# Fitting an antibody Fv to an acidic, partly aromatic surface

A site that mixes carboxylates with aromatic and aliphatic side chains poses a chemical problem: a binder has to cover the nonpolar surface without stranding the neighbouring charges away from water. The target here, a DUF7716 domain-containing protein from Polyangia, presented such a site.

Target sequence: MNLIDAVAMIHTLDQELAICAKRPWTGDAECVTVMLDRSDKVPTATTDAGFEYLLEVHVALEVLEVFGDREPTLDQKLRLIIFYAENDAFPDWVYDD

Starting Fv: VH: QVQLKESGPGLVAPSQSLSITCTVSGFSVTNQEFHWVRQPPGKGLEWLGVISAKGTTYYNSALMSRVSISKDNSKSQVFLKMKSLQTDDTAMYYCARLHVIPVIGEPPEDYWGQGTSVTVSS VL: QAVVTQESALTTSPGETVTLTCRSSTGARRRRRRANWVQEKPDHLFTGLIGGTSNRFPGVPARFSGSLIGDKAALTITGAQTEDEAIYFCALVRFKTLVFGGGTKLTVL

Backbone model:
Amino acid sequence: MNLIDAVAMIHTLDQELAICAKRPWTGDAECVTVMLDRSDKVPTATTDAGFEYLLEVHVALEVLEVFGDREPTLDQKLRLIIFYAENDAFPDWVYDD
Amino acid sequence: QVQLKESGPGLVAPSQSLSITCTVSGFSVTNQEFHWVRQPPGKGLEWLGVISAKGTTYYNSALMSRVSISKDNSKSQVFLKMKSLQTDDTAMYYCARLHVIPVIGEPPEDYWGQGTSVTVSS
Amino acid sequence: QAVVTQESALTTSPGETVTLTCRSSTGARRRRRRANWVQEKPDHLFTGLIGGTSNRFPGVPARFSGSLIGDKAALTITGAQTEDEAIYFCALVRFKTLVFGGGTKLTVL
């Protein structure tokens, strides 16, 4: 599946899984959901296939809560998730209407 | 001129409930997270929980059955409630805006309340 | 449940460099590992020093710096001053939750 598809269906994904995606991280990026190993690392088979850790599903869901009562578009959700995954921070526009 | 000010009962009997109000001035509570932290006499800090900007709460797992955090955006107030208090709940109680997740372009800042003393005694 | 470990006490002298450390028992091994540092001075005076592992808060003296050293978070005071005598707490952060360490009492003699 593509990263934008994963974001669109984020509420149906198993919250304990990690989203891993191939770079560059865009809506078209190929992504998978995997269980992290006992050391909280991406399984070697997944990294060998070119996937990198993006966010755990439950983290992505909680990142999206920053919108509060606002109704973000799918594209706004995707941009926020990618930004947070790359920067470990919210973007300066996160509270803009 | 950011201020966080805790107001609580001071003295509480064992088995009773605690309510503390944190009144926030100098910035909006609507888009901010607020934490509750306590410090028993002569001891370190214990994180109690947080309420997110959206109103989602996360609690210290050791205390989550007894702790409730809420807020009223229109009054700029954040509330801590704890039930079934015992003498080892005696502490200074603080509300704080802690910069746990940075926002690009904003300076990281913490704001601590002055604290309110709660003594649990018969 | 994670336990966060700090040195219980350290002694330094004015002008010396001292490093305080903070370690989780579970090891926060992802890019979500963040450490905040808070200073406590007498009369329950709490001052935030560092957020997000290395971001010094406005008004905090430049002698304070935060970093990661291996699996530990570190607070370094370069050129300690007598007013730096205090208790230093770290908090290890996982998204919206955090756990405080037991605090390090720094004595400056």

None of these binders was made or assayed; all structures and binding effects were predicted. Numbering runs sequentially along each chain, with no antibody scheme applied. Each mutant was built on and compared with the parent sequence, meaning the best design up to that point.

## Mutant 1: CDR-H2

Heavy-chain Ser52→Leu, Ala53→Pro and Lys54→Asn together outperformed the starting design in silico and were carried forward. Ser52 and Lys54 had only grazed target Glu65 and Gly68, respectively, while Ala53 had lacked a steady partner. Now Pro53 rested against target Tyr95, Leu52 brushed the same residue, and Asn54 hydrogen-bonded to the target Val66 backbone.

Heavy-chain Val103 and Ile104 also reached target Asp92, and Ile104 traded target Ala89 for Pro91. A closer-fitting loop plausibly explained the gain, although no single edit could be credited.

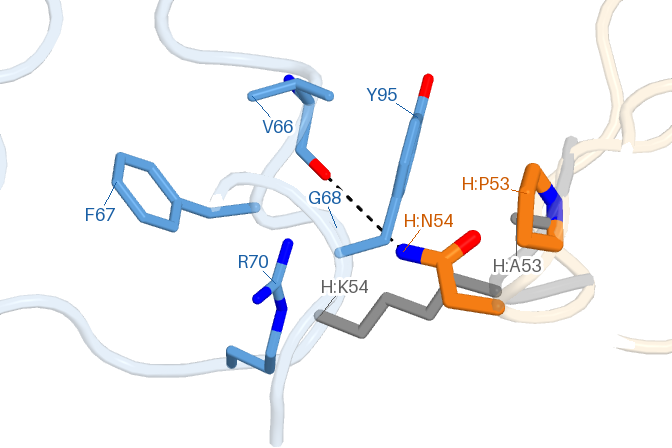
Heavy-chain Lys54→Asn and Ala53→Pro near target Val66, Gly68 and Tyr95, with the old binder overlaid on the new pose (old side chains gray, new ones orange, target residues blue). These views use one predicted model apiece and draw its polar contacts as dashes; the description keeps to bonds found in a majority of the models.

## Mutant 2: CDR-H2

Heavy-chain Tyr58→Phe was predicted to be beneficial and joined the parent sequence. The tyrosine had scarcely reached target Glu65, whereas phenylalanine packed against it. Removing the hydroxyl may have let the ring settle beside the glutamate's methylene groups. Elsewhere, light-chain Arg30 gained a backbone hydrogen bond to target Asp40.

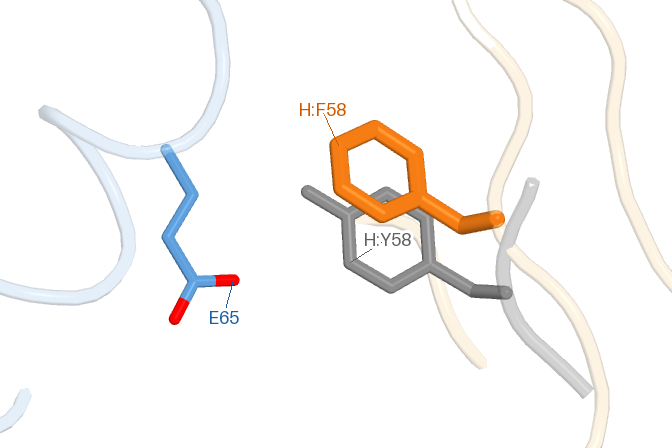
Heavy-chain Tyr58→Phe beside target Glu65.

## Mutant 3: CDR-H2, CDR-H3 and CDR-L3

Heavy-chain Pro53→Phe and Val103→Trp, with light-chain Arg94→Tyr, had a strongly negative predicted effect and were discarded. In the parent sequence, Pro53 had touched target Tyr95, Val103 had lain against target Asp92 and Tyr95, and Arg94 had formed a salt bridge with target Glu62.

The mutant could not be placed reliably on the target, so its contacts were unknown. Crowding by the aromatic side chains and loss of the charge pair were both possible causes.

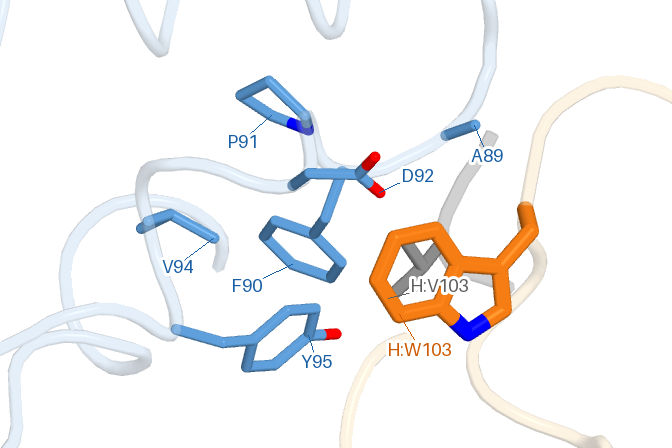
Heavy-chain Val103→Trp with target Phe90, Asp92 and Tyr95.

## Mutant 4: CDR-L1

Light-chain Arg32→His was predicted to be neutral, so the parent sequence kept arginine. That arginine had formed a salt bridge with target Asp88, hydrogen-bonded to the backbones of target Leu54 and Ala85, and packed against Leu55 and Ala85. Histidine held no lasting contact, and the bond from light-chain Arg30 to target Asp40 also vanished. The contacts did not explain why these losses cost so little.

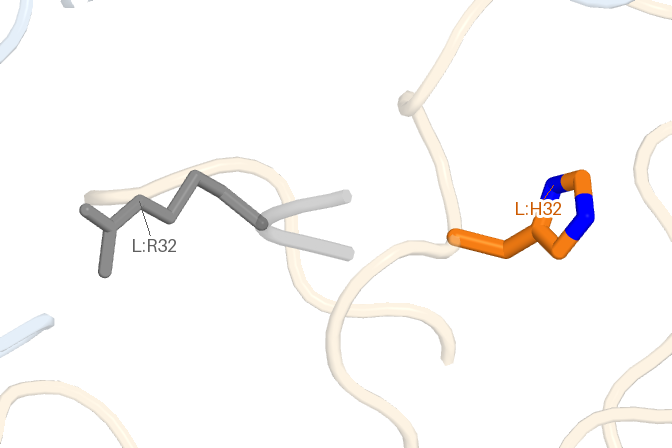
Light-chain Arg32→His, with the old binder overlaid on the new pose and no target residue near enough to draw.

## Mutant 5: CDR-L1

With light-chain Arg34→Gly, the Fv was predicted to bind more weakly, and the edit was dropped. Arginine had engaged target Asp88 through both a salt bridge and a hydrogen bond to its backbone; glycine offered neither.

Other losses included heavy-chain Phe58 on target Glu65, light-chain Phe95 on target Val63, and the light-chain Arg30 bond to target Asp40. This spread suggested that the side chain helped position the whole Fv.

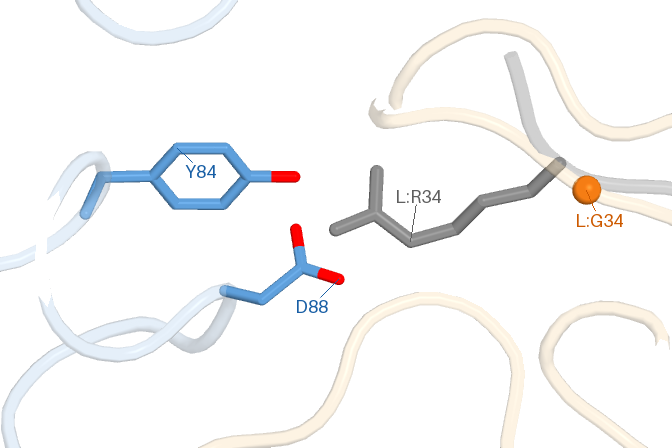
Light-chain Arg34→Gly near target Tyr84 and Asp88.

## Mutant 6: CDR-L3

The predicted effect of light-chain Phe95→Ile was positive, and the edit was kept. Isoleucine preserved the packing against target Glu62, Val63 and Phe90 and added Tyr84. Heavy-chain Leu52 also reached target Val66, although light-chain Arg30 lost its bond to target Asp40. An aliphatic side chain probably fitted this largely hydrophobic patch more easily than a broad, rigid ring.

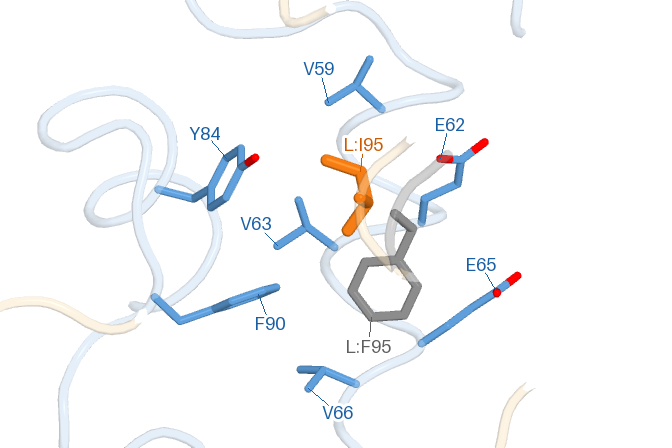
Light-chain Phe95→Ile among target Glu62, Val63, Tyr84 and Phe90.

## Mutant 7: CDR-H3

Heavy-chain Val103→Ile underperformed in silico, so valine stayed. Isoleucine retained valine's contacts with target Phe90 and Asp92 and even added Tyr95, so the contacts alone did not account for the result. The extra carbon may have been awkward to accommodate.

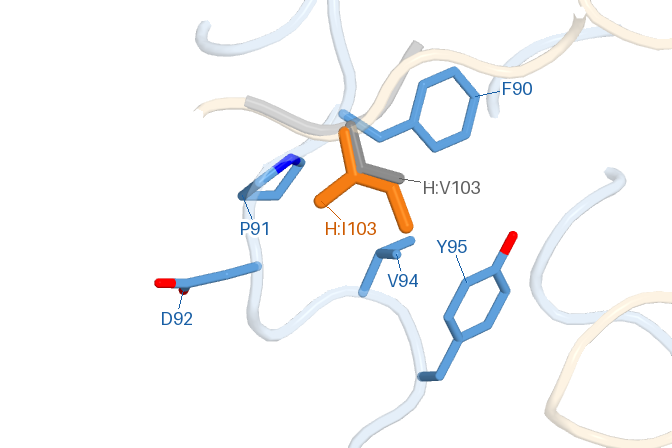
Heavy-chain Val103→Ile beside target Phe90, Asp92 and Tyr95.

## Mutant 8: CDR-H3 and CDR-L3

Combining heavy-chain Ile104→Pro and Pro108→Ile with light-chain Ile95→Val was predicted to be harmful, and none was retained. Ile104 had shared a main-chain hydrogen bond with target Phe90. Proline, which has no amide hydrogen to donate, lost that bond while still touching target Phe83. The shorter light-chain Val95 no longer reached target Tyr84, and heavy-chain position 108 had no steady partner in either form.

CDR-H2 also lost contacts with target Val66 and Gly68. The missing backbone bond and thinner packing were plausible causes, but could not be separated.

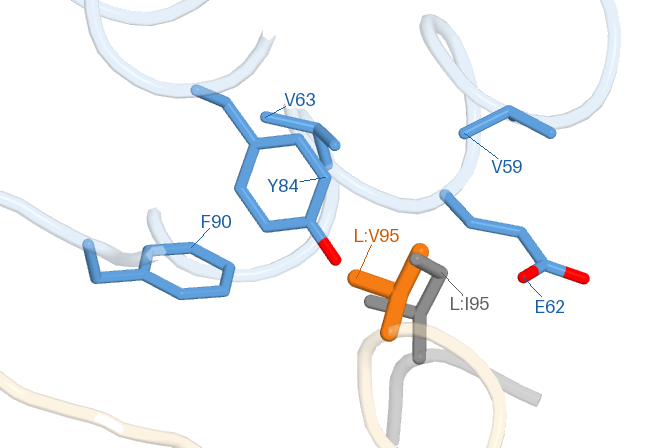
Light-chain Ile95→Val among target Val63, Tyr84 and Phe90.

## Mutant 9: CDR-H2 and CDR-L3

Heavy-chain Phe58→Ser plus light-chain Lys96→Asn was predicted to be highly deleterious, leaving the parent sequence unchanged. Both original residues had packed against target Glu65, with lysine adding a salt bridge. Serine fell out of contact, and asparagine offered only a hydrogen bond.

Heavy-chain Leu52 also left target Val66. New contacts from light-chain Arg30 to target His58 and light-chain Arg94 to target Glu62 apparently could not replace the packing and charge pairing around Glu65.

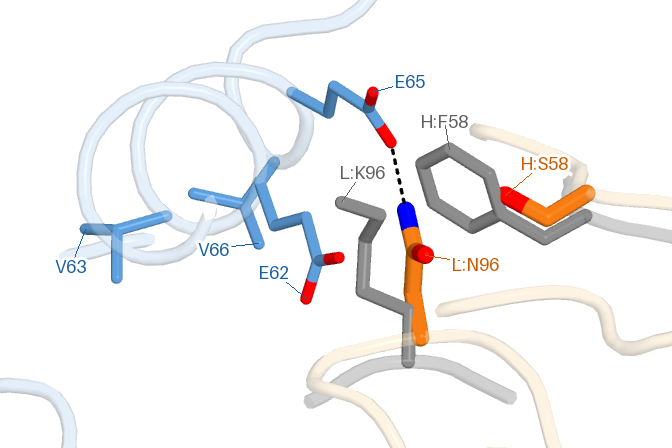
Light-chain Lys96→Asn and heavy-chain Phe58→Ser around target Glu62, Glu65 and Val66.

## Mutant 10: CDR-H2 and CDR-L3

The mutant carrying heavy-chain Asn54→Arg and light-chain Ile95→Met was predicted to bind more tightly and became the parent sequence. Position 54 still lay against target Tyr95, but its hydrogen bond moved from the backbone of target Val66 to that of Tyr95. Methionine touched the same target residues as isoleucine: Glu62, Val63, Tyr84 and Phe90.

Heavy-chain Ile104 gained target Ala89, while heavy-chain Leu52 lost target Val66. Methionine's flexible, unbranched chain may have followed the surface better, but this mutant alone could not show which edit helped.

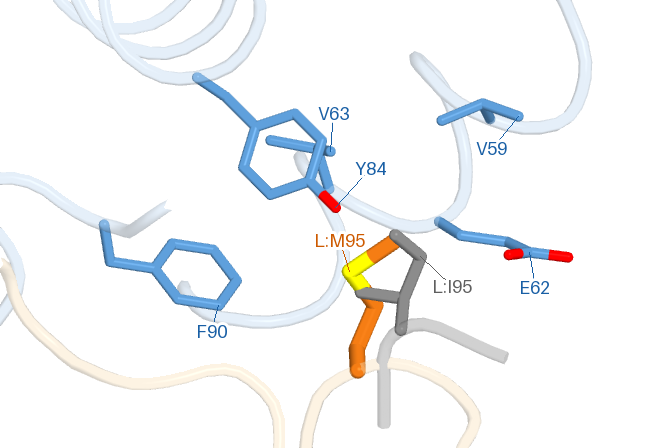
Light-chain Ile95→Met among target Glu62, Val63, Tyr84 and Phe90.

## Mutant 11: CDR-H2

Heavy-chain Arg54→Asn was predicted to be helpful and was carried forward. Like arginine, asparagine packed against target Tyr95 and hydrogen-bonded to its backbone, so the contacts did not explain the gain. A shorter side chain may have given up less freedom to make the same bond.

This design differed from mutant 6 only by light-chain Met95, which isolated methionine as a predicted improvement over isoleucine.

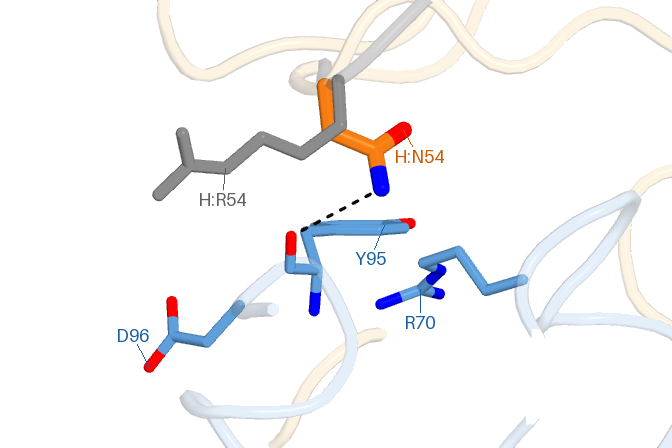
Heavy-chain Arg54→Asn near target Arg70, Tyr95 and Asp96.

## Mutant 12: CDR-H2 and CDR-L3

Heavy-chain Leu52→Pro with light-chain Arg94→Leu underperformed by a wide margin in silico and was set aside. Proline maintained the contact with target Tyr95. Arg94, however, had formed salt bridges with target Glu62 and Glu65, and leucine merely brushed Glu62.

CDR-H3 also lost packing against target Tyr84, Asn87 and Tyr95, while gaining some at Asp92. Removing a positive charge from the acidic helix was the likelier cause, though the proline could have contributed.

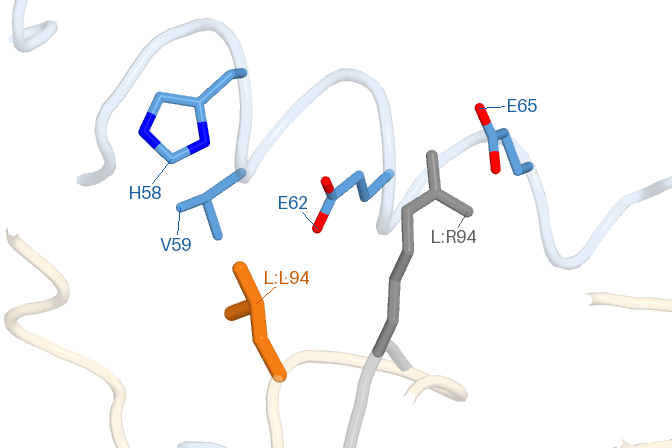
Light-chain Arg94→Leu beside target His58, Glu62 and Glu65.

## Mutant 13: CDR-H3

Heavy-chain Val103→Ile, now on the newer parent sequence, was again predicted to be deleterious and was not kept. Both side chains touched target Asp92 and Tyr95, so no lost contact explained it. The same outcome in two backgrounds suggested a tight limit on size or shape here.

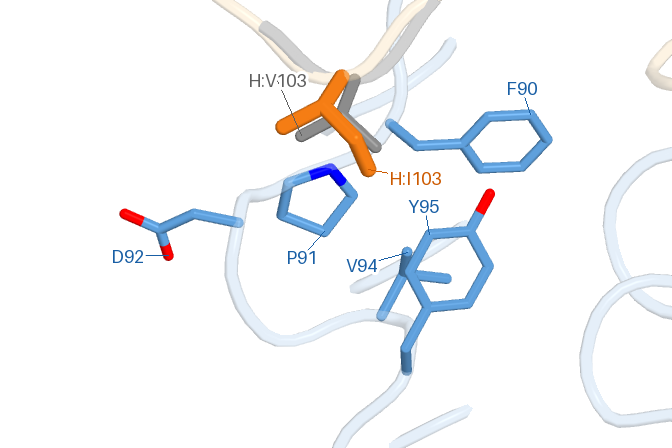
Heavy-chain Val103→Ile near target Pro91, Asp92 and Tyr95.

## Mutant 14: CDR-L1

Light-chain Arg34→Lys was predicted to be harmless but brought no clear gain, so arginine remained. Lysine preserved the salt bridge with target Asp88 while losing the hydrogen bond to its backbone. Set beside the glycine result, this suggested that a long, positive side chain mattered more than that bond.

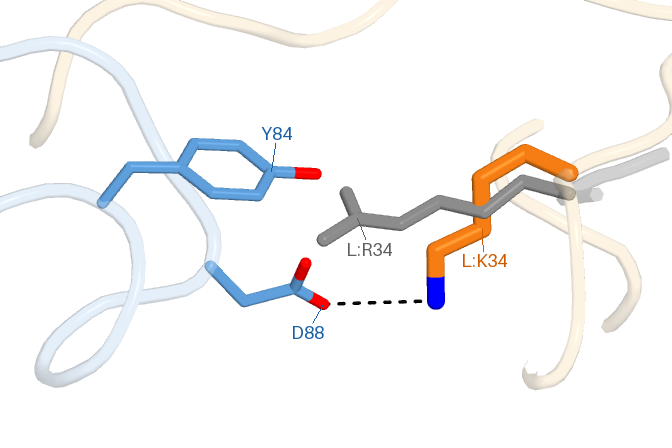
Light-chain Arg34→Lys near target Tyr84 and Asp88.

## Mutant 15: CDR-H3 and CDR-L3

With heavy-chain Val103→Ile and light-chain Met95→Ile and Lys96→Ile, the Fv was predicted to bind much more weakly, and the edits were dropped. Heavy-chain position 103 lost target Tyr95, while light-chain position 95 kept its partners. Light-chain Lys96 had packed against target Phe90 and hydrogen-bonded to target Tyr95; isoleucine instead lay against target Glu65 and Val66.

Among other shifts, heavy-chain Asn54 lost its bond to the target Tyr95 backbone. The first two edits had already compared poorly in isolation, so the added cost of replacing lysine beside a glutamate remained uncertain.

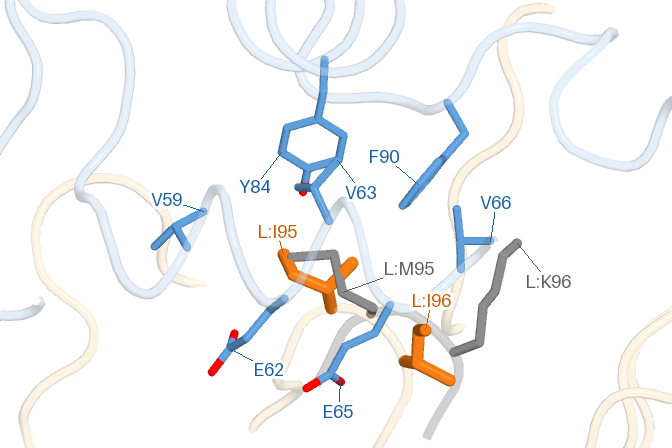
Light-chain Met95→Ile and Lys96→Ile among target Glu65, Val66, Tyr84 and Phe90.

## The resulting design

Mutant 11 was the best overall and far outperformed the starting design in silico, with a confidently predicted interface. It carried heavy-chain Ser52→Leu, Ala53→Pro, Lys54→Asn and Tyr58→Phe, plus light-chain Phe95→Met.

Final Fv: VH: QVQLKESGPGLVAPSQSLSITCTVSGFSVTNQEFHWVRQPPGKGLEWLGVILPNGTTFYNSALMSRVSISKDNSKSQVFLKMKSLQTDDTAMYYCARLHVIPVIGEPPEDYWGQGTSVTVSS VL: QAVVTQESALTTSPGETVTLTCRSSTGARRRRRRANWVQEKPDHLFTGLIGGTSNRFPGVPARFSGSLIGDKAALTITGAQTEDEAIYFCALVRMKTLVFGGGTKLTVL

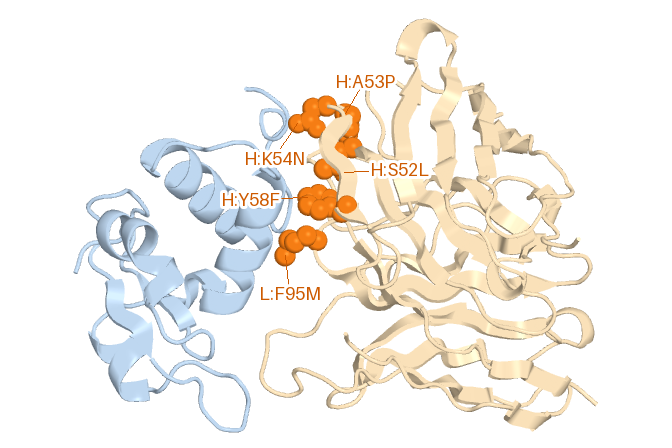
The whole final complex, with the target pale blue, the binder pale orange and side chains that differ from the start as orange spheres.

## What this target wants from a binder

The predictions favored closely fitted nonpolar side chains around target Tyr84 and Phe90. At light-chain position 95, methionine led isoleucine, which led phenylalanine. Heavy-chain Ile101 covered the same aromatics, while heavy-chain Pro102 and Ile104 paired with the target Phe90 backbone. In CDR-H2, the favored set was Leu52, Pro53 and Asn54 around target Tyr95, with heavy-chain Phe58 against target Glu65.

They also favored positive charge facing the acids: light-chain arginine or lysine at position 34 for target Asp88, and probably light-chain Arg94 and Lys96 near target Glu62 and Glu65, although those two were only changed alongside other edits. Light-chain Arg32, by contrast, tolerated histidine.

The predictions argued against enlarging heavy-chain Val103 or removing the side chain of light-chain Arg34. Less directly, they disfavored proline at heavy-chain position 104, serine at heavy-chain position 58, and neutral replacements for the basic residues of CDR-L3.